Researcher: The target is the cell shape determination protein CcmA from Crocinitomicaceae.

Target sequence: MFKGGNGKAAGPANSPDRLNRIVEGTSIKGDVKTDSNFRLDGTLEGTLDSTGKLVIGTTGKIVGEIVCANADIEGEIQGNIKVDGLLMIKSTAKIVGNIVAGKIGIETGAKFEGNCNMSNAPVEVTNNFVKEVEAENEEELVY

Starting minibinder: SLDVEFDKEGDRLLIIIEGPGTINSRQINALLALVPKNEGYRYDARRKRFIKLKNAPYKLSDKEAERYARETVRILQ

A model of the two together, with the target as the first chain:
Amino acid sequence: MFKGGNGKAAGPANSPDRLNRIVEGTSIKGDVKTDSNFRLDGTLEGTLDSTGKLVIGTTGKIVGEIVCANADIEGEIQGNIKVDGLLMIKSTAKIVGNIVAGKIGIETGAKFEGNCNMSNAPVEVTNNFVKEVEAENEEELVY
Amino acid sequence: SLDVEFDKEGDRLLIIIEGPGTINSRQINALLALVPKNEGYRYDARRKRFIKLKNAPYKLSDKEAERYARETVRILQ
Repeated sequence: MFKGGNGKAAGPANSPDRLNRIVEGTSIKGDVKTDSNFRLDGTLEGTLDSTGKLVIGTTGKIVGEIVCANADIEGEIQGNIKVDGLLMIKSTAKIVGNIVAGKIGIETGAKFEGNCNMSNAPVEVTNNFVKEVEAENEEELVY
Repeated sequence: SLDVEFDKEGDRLLIIIEGPGTINSRQINALLALVPKNEGYRYDARRKRFIKLKNAPYKLSDKEAERYARETVRILQ
């Protein structure tokens, strides 16, 4: 039943391969493109392009360009970051460079040097009626 | 203009910033210093007012909310 290194001919479906993770001690120089979530605990010099969520662990480091849908950053980034939705900068993170994001969360303790541009705001400029809807969705002060 | 939510998750203080607009690291650090006083409130840039969120630990008076909104505007300039 258990296959012993002959290519997993008798094994079940490829269940453990659904996680894209680069462990500490691995270094990549080049470009990574994926349609899946990606966790980096090693080092990347180049470009990371994901349509999913990126997690950079406390030991992870990227030098270069990042594009992803959402991100949680605990490690180090030097370069440019574009996140379509939420970029969460955790307390251990160190980021130097420019950020473009829809929404940014930043914990105390994080070290950031650079500029952020929230150019992917969810609200259109021409839609003044939306402000009334947003007020209805948020709790007003009780009066 | 930037909306800013001031939050605490467990022992971690954070801000959440939403655009459109730009902000640099110096402004971010100034906003982070305000989190303990403004927990559970969101600065609404269109109204230039604080809006109480459901998780706010207590209700600010109208005068307090106006004062903190003015301080937030000053930082974002």

Modeller: Every structure here is predicted, and every binding outcome is inferred from those predictions rather than measured.

Researcher: The first step is R46A in the binder. What happens?

Modeller: Predicted affinity is about the same, so the starting design remains the baseline. Neither arginine nor alanine makes steady contact with the target from this loop position, although the binder's pose shifts.

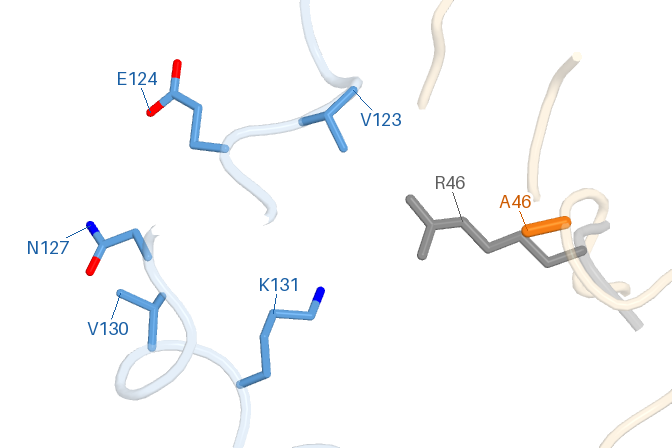
Binder change R46A, with the old side chain in gray, the new one in orange, and target residues including E124, N127 and V130 in blue. These views use one predicted model apiece and draw its polar contacts as dashes; some don't hold up in repeat predictions, and the text doesn't count them.

Researcher: What about L14H with R46K?

Modeller: The pair is predicted to be tolerated, but is not kept. On binder strand 2, L14 lies against target M88 and E107, while the more polar histidine retains only E107. The pose moves and binder I15 gains packing against target I106, which may compensate. Position 46 still has no lasting contact.

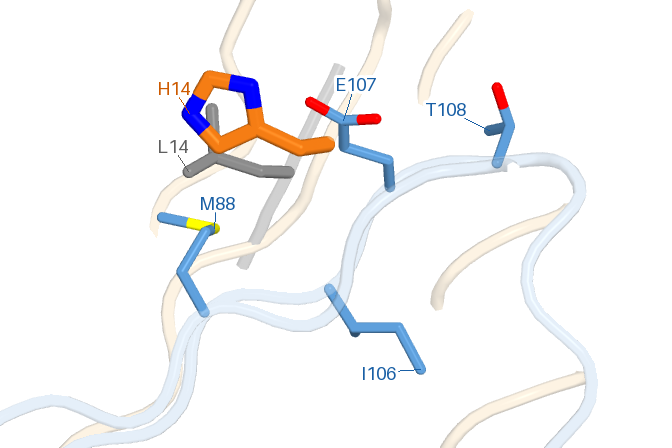
Binder change L14H with target M88, I106, E107 and T108.

Researcher: And R46Q with I51L?

Modeller: Predicted affinity holds level, and the baseline stays. The binder sits differently, but neither loop position 46 nor position 51 on strand 5 steadily engages the target before or after.

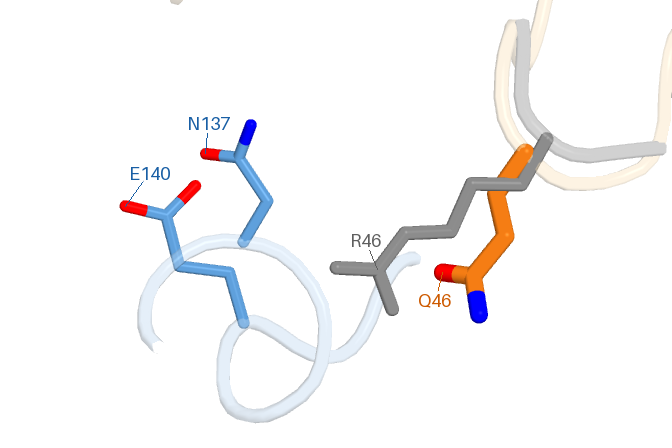
Binder change R46Q with target N137 and E140, the old binder overlaid on the new pose.

Researcher: How does E18V with G21E fare?

Modeller: Predicted affinity decreases sharply, and both are dropped. Binder position 18 still rests against target K103, and position 21, on strand 3, keeps its backbone hydrogen bond to target M118. In the altered pose, binder V35 meets target T108, but binder R12 comes close to target K90. Repulsion between those positive charges may contribute, as may losing glycine's flexibility; this step cannot separate the two changes.

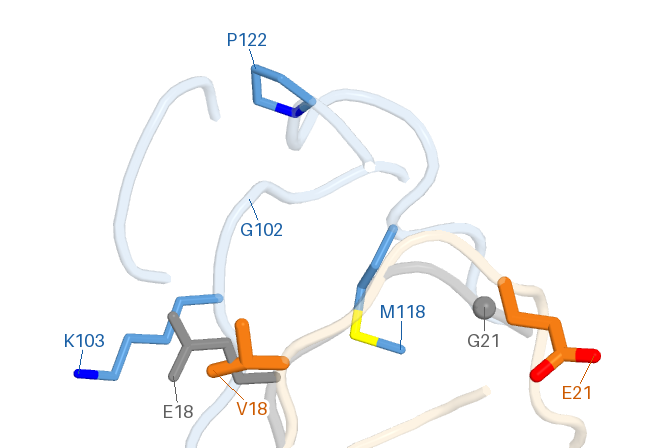
Binder changes G21E and E18V with target G102, K103, M118 and P122.

Researcher: What does G19Q do?

Modeller: It is predicted to be severely damaging and is discarded. Binder G19 lies in the loop between strands 2 and 3, just brushing target G102 and M118. With glutamine, the binder cannot be placed reliably. Glycine needs little room and allows unusual backbone angles, and this loop may depend on either property.

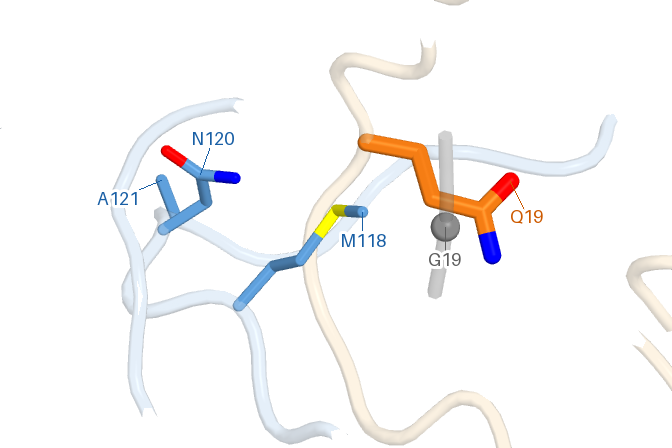
Binder change G19Q with target M118, N120 and A121.

Researcher: And G19W together with R47L?

Modeller: There is a large decrease in predicted affinity, so neither is kept. Tryptophan only grazes target M118, and binder loop position 47 has no stable contact either way. As the pose rearranges, binder L2 loses its packing against target M118, and binder I23 against target C116. Binder T22 trades packing for a hydrogen bond at target N117 and meets target N115, while binder I17 gains packing against target I104. Those gains apparently do not offset the disruption.

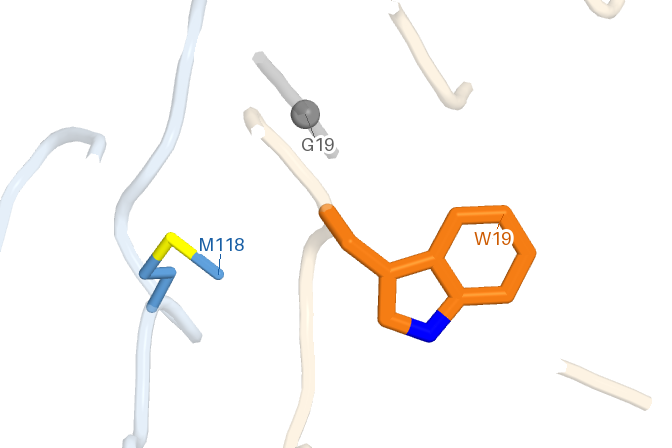
Binder change G19W with target M118, the old binder overlaid on the new pose.

Researcher: What comes of E18L with R46A?

Modeller: Predicted affinity is essentially unchanged, and so is the baseline. Despite a shifted pose, leucine lies against target K103 as glutamate does, and position 46 stays uninvolved. Lysine has a long hydrocarbon stem, so this contact may need no opposite charge.

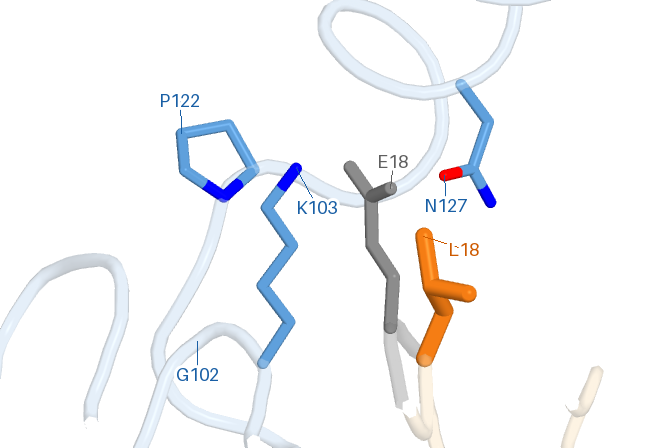
Binder change E18L with target G102, K103, P122 and N127.

Researcher: What about R12K with T22S?

Modeller: Predicted affinity increases, and both changes enter the baseline. On binder strand 2, lysine keeps arginine's hydrogen bond to target S91 and its packing against target E107, but loses the salt bridge to E107. On strand 3, threonine rests against target N117, whereas the smaller serine only skims C116 and N117. The pose also moves. These lighter contacts do not explain the gain, and neither change can be credited alone.

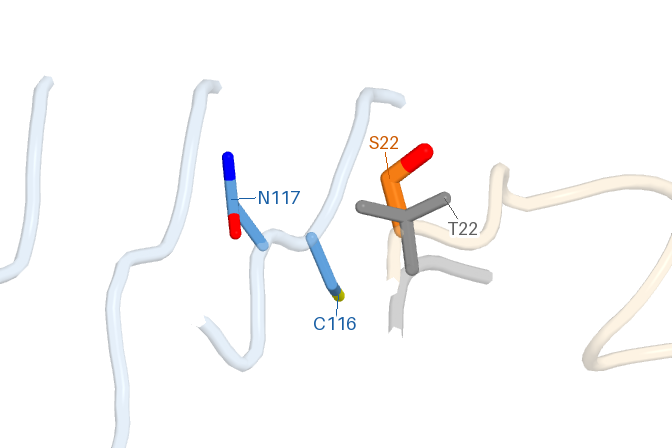
Binder change T22S with target C116 and N117.

Researcher: On that baseline, what do G19V and K59N do?

Modeller: Together they are predicted to be strongly damaging, and are left behind. Binder G19 lightly touches target G102, M118 and N120 through P122; valine, in a shifted pose, brushes only M118. In another binder loop, K59N removes packing and a salt bridge with target E140. Either change could contribute.

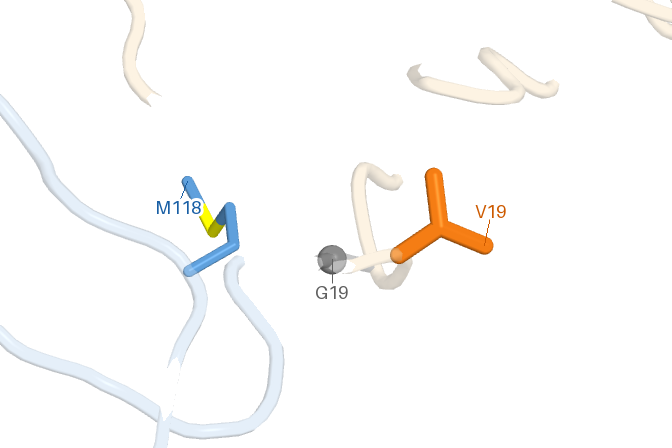
Binder change G19V with target M118.

Researcher: And K12I?

Modeller: Predicted affinity decreases steeply, so K12 stays. No dependable pose emerges with isoleucine. Its branched, nonpolar side chain cannot form hydrogen bonds or complement a negative charge, which suggests that the site by target S91 and E107 prefers a long, basic residue.

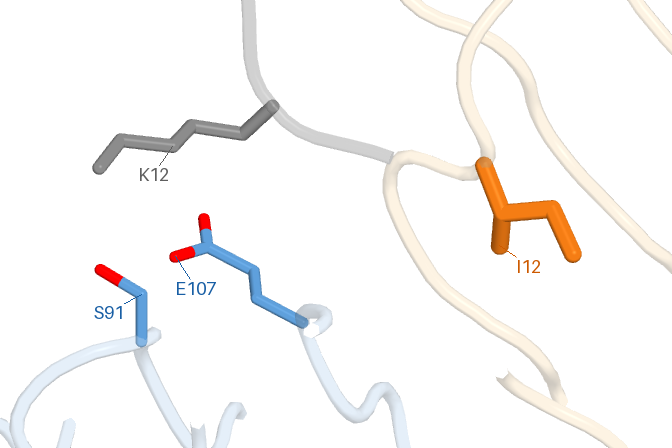
Binder change K12I with target S91 and E107, the variant overlaid on the earlier pose.

Researcher: What is the effect of A69I?

Modeller: It is predicted to be damaging and is not retained. On binder helix 2, alanine scarcely reaches target Y143, while isoleucine packs against it. The added contact does not explain the loss, though the extra bulk or isoleucine's weaker preference for helices might.

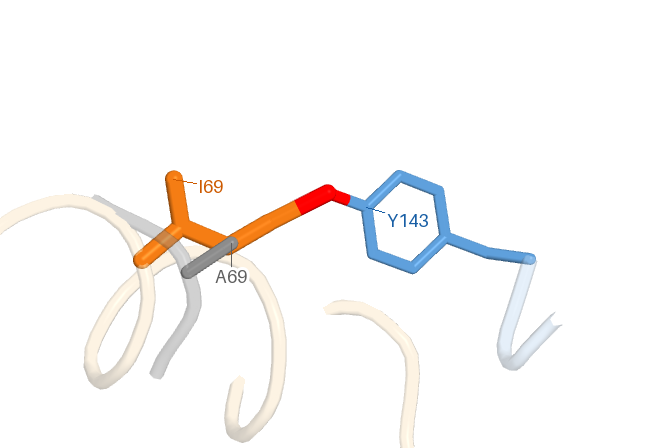
Binder change A69I with target Y143.

Researcher: How about F50L?

Modeller: This change is predicted to be advantageous and joins the baseline. On binder strand 5, F50 makes a backbone hydrogen bond to target V142, whereas leucine has no persistent target contact. Elsewhere, binder K12 gains packing against target S91. The benefit may be indirect, since the local contacts do not account for it.

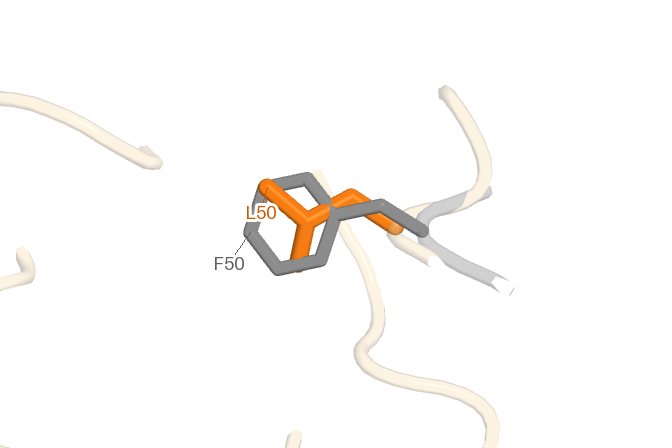
Binder change F50L, the old binder overlaid on the new pose, with no target residue near enough to draw.

Researcher: What happens with G19N and I28M?

Modeller: Predicted affinity decreases greatly, and the baseline stands. Beforehand, binder G19 grazes target G102 and M118, and I28 on helix 1 sits against the hydrophobic target residues I106 and F112. The variant's placement is too uncertain to read contacts from. Given G19Q, losing glycine may be enough to cause this, so methionine's own effect is unknown.

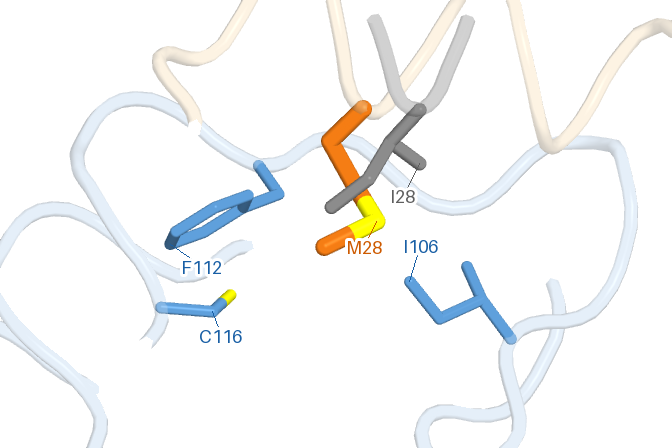
Binder change I28M with target I106, F112 and C116, the variant overlaid on the earlier pose.

Researcher: And E18L with E66K?

Modeller: They are predicted to be tolerated, without being carried forward. Leucine again preserves the contact with target K103, although binder I16 loses its own as the pose shifts. The charge reversal at position 66 on helix 2 involves no steady target contact.

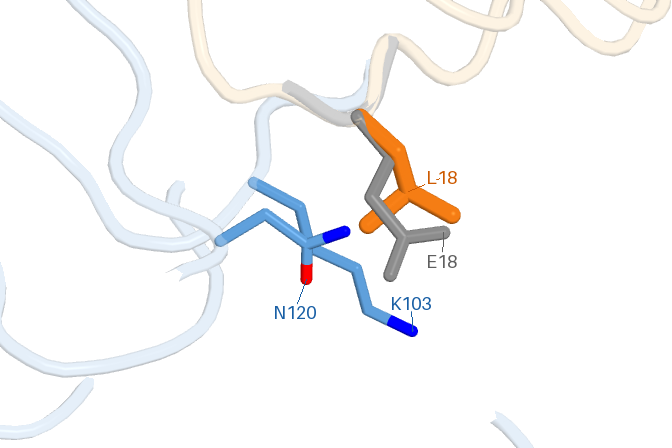
Binder change E18L with target K103 and N120, the old binder overlaid on the new pose.

Researcher: What does L13P do?

Modeller: Predicted affinity decreases, so leucine remains. Binder position 13 keeps its backbone hydrogen bonding to target T108, and proline even adds packing there. The pose shifts, however, and proline's ring restricts the backbone, so strain in strand 2 is a plausible cause.

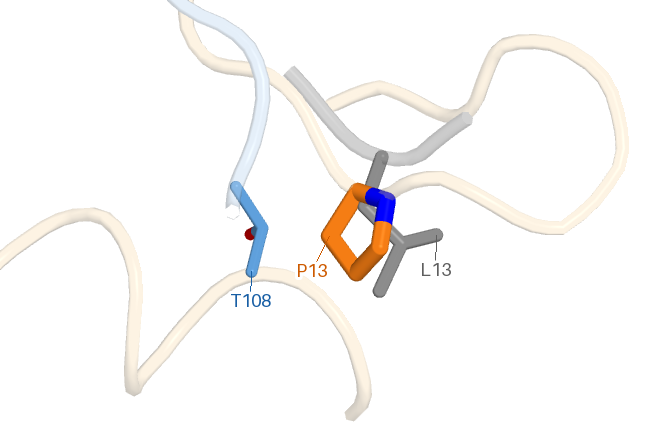
Binder change L13P with target T108, the old binder overlaid on the new pose.

Researcher: And K48H?

Modeller: The change is predicted to be neutral and is not adopted. Neither lysine nor histidine holds a target contact from this spot on binder strand 5.

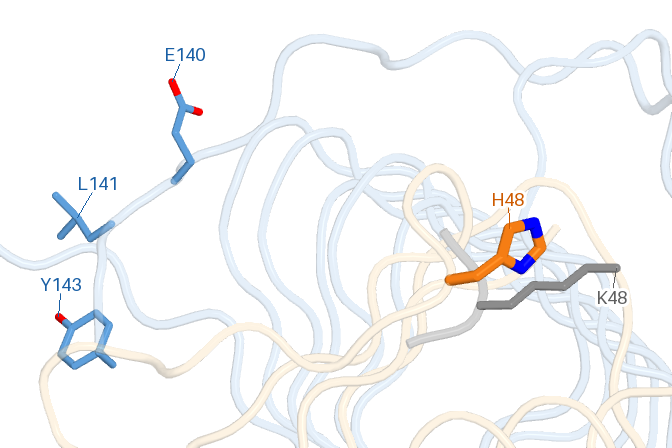
Binder change K48H with target E140, L141 and Y143.

Researcher: How does G21A fare?

Modeller: Alanine is predicted to be damaging, so glycine stays. The backbone hydrogen bond to target M118 survives, leaving no lost contact to blame. Together with the step containing G21E, this suggests that binder position 21 benefits from glycine's small size or backbone freedom.

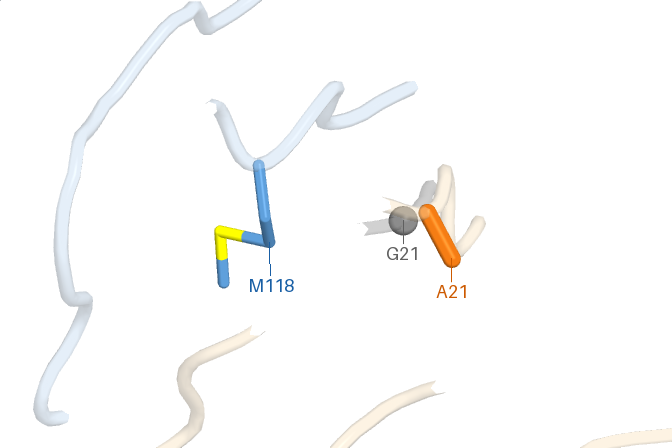
Binder change G21A with target M118, the old binder overlaid on the new pose.

Researcher: What about P20S with S22D?

Modeller: Predicted affinity hardly moves, and neither is kept. Binder loop position 20 just brushes target M118 with either residue. Aspartate at 22 turns a glancing contact with target N117 into a hydrogen bond, and binder I15 gains packing against target I106, yet these additions bring no clear benefit.

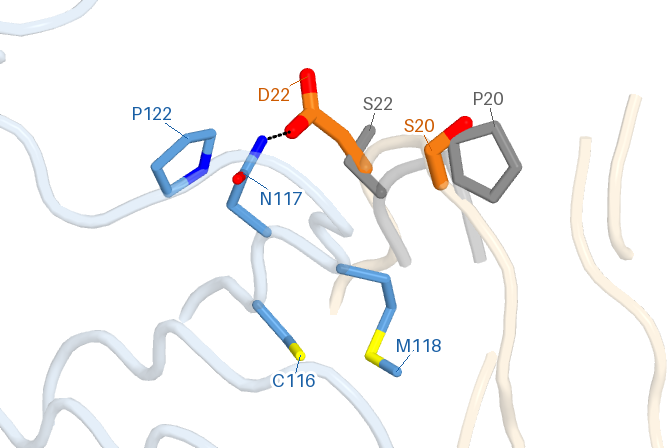
Binder changes S22D and P20S with target C116, N117, M118 and P122.

Researcher: And E39L with V73A?

Modeller: Predicted affinity increases, making this the new baseline. Neither binder loop position 39 nor position 73 on helix 2 steadily touches the target before or after. The contacts offer no explanation, and the two effects cannot be separated.

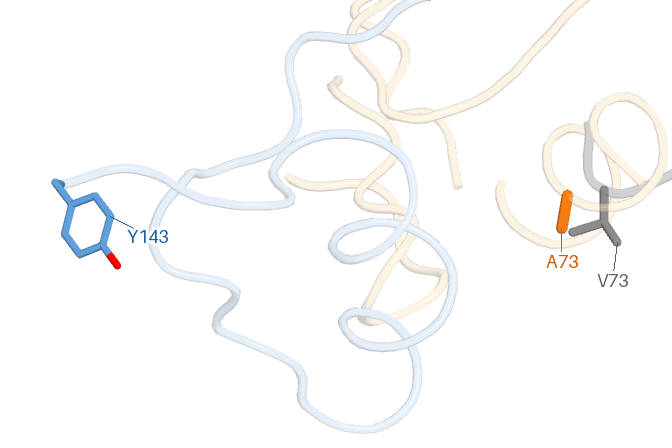
Binder change V73A with target Y143.

Researcher: Which design comes out best overall?

Modeller: The one carrying R12K, T22S, E39L, F50L and V73A. Its predicted affinity is far higher than the starting design's, and its interface is modelled with confidence.

Final sequence: SLDVEFDKEGDKLLIIIEGPGSINSRQINALLALVPKNLGYRYDARRKRLIKLKNAPYKLSDKEAERYARETARILQ

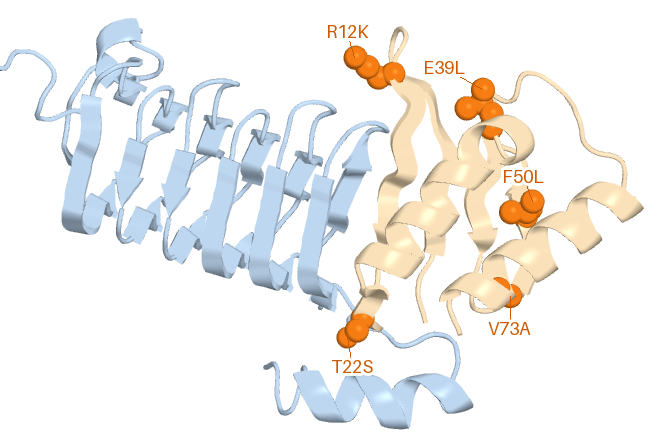
The whole final complex, with the target in pale blue, the binder in pale orange, and side chains that differ from the start as orange spheres.

Researcher: So what does this target want from a binder?

Modeller: The predictions favor backbone pairing along two stretches of the target. Binder L13, I15 and I17 hydrogen bond to target T108, I106 and I104, while binder G21, I23 and S25 do so to target M118, C116 and G114.

Hydrophobic side chains surround that pairing. Binder L2, I17 and I23 cover target M118, binder L14 meets target M88, and binder I28 and L32 lie against target I106, with I28 also reaching F112. Most of these positions are never varied, so their importance is inferred from the structure.

The predictions also favor glycine at binder positions 19 and 21, and a long, basic side chain at 12 beside target S91 and E107. Position 18 accepts glutamate or leucine against target K103, and position 46 is permissive. Leucine is preferred to phenylalanine at 50, while S22, L39 and A73 are supported only as parts of paired changes.

They argue against replacing either glycine, and against isoleucine at 12 or 69 and proline at 13. An added contact alone is no assurance of higher predicted affinity.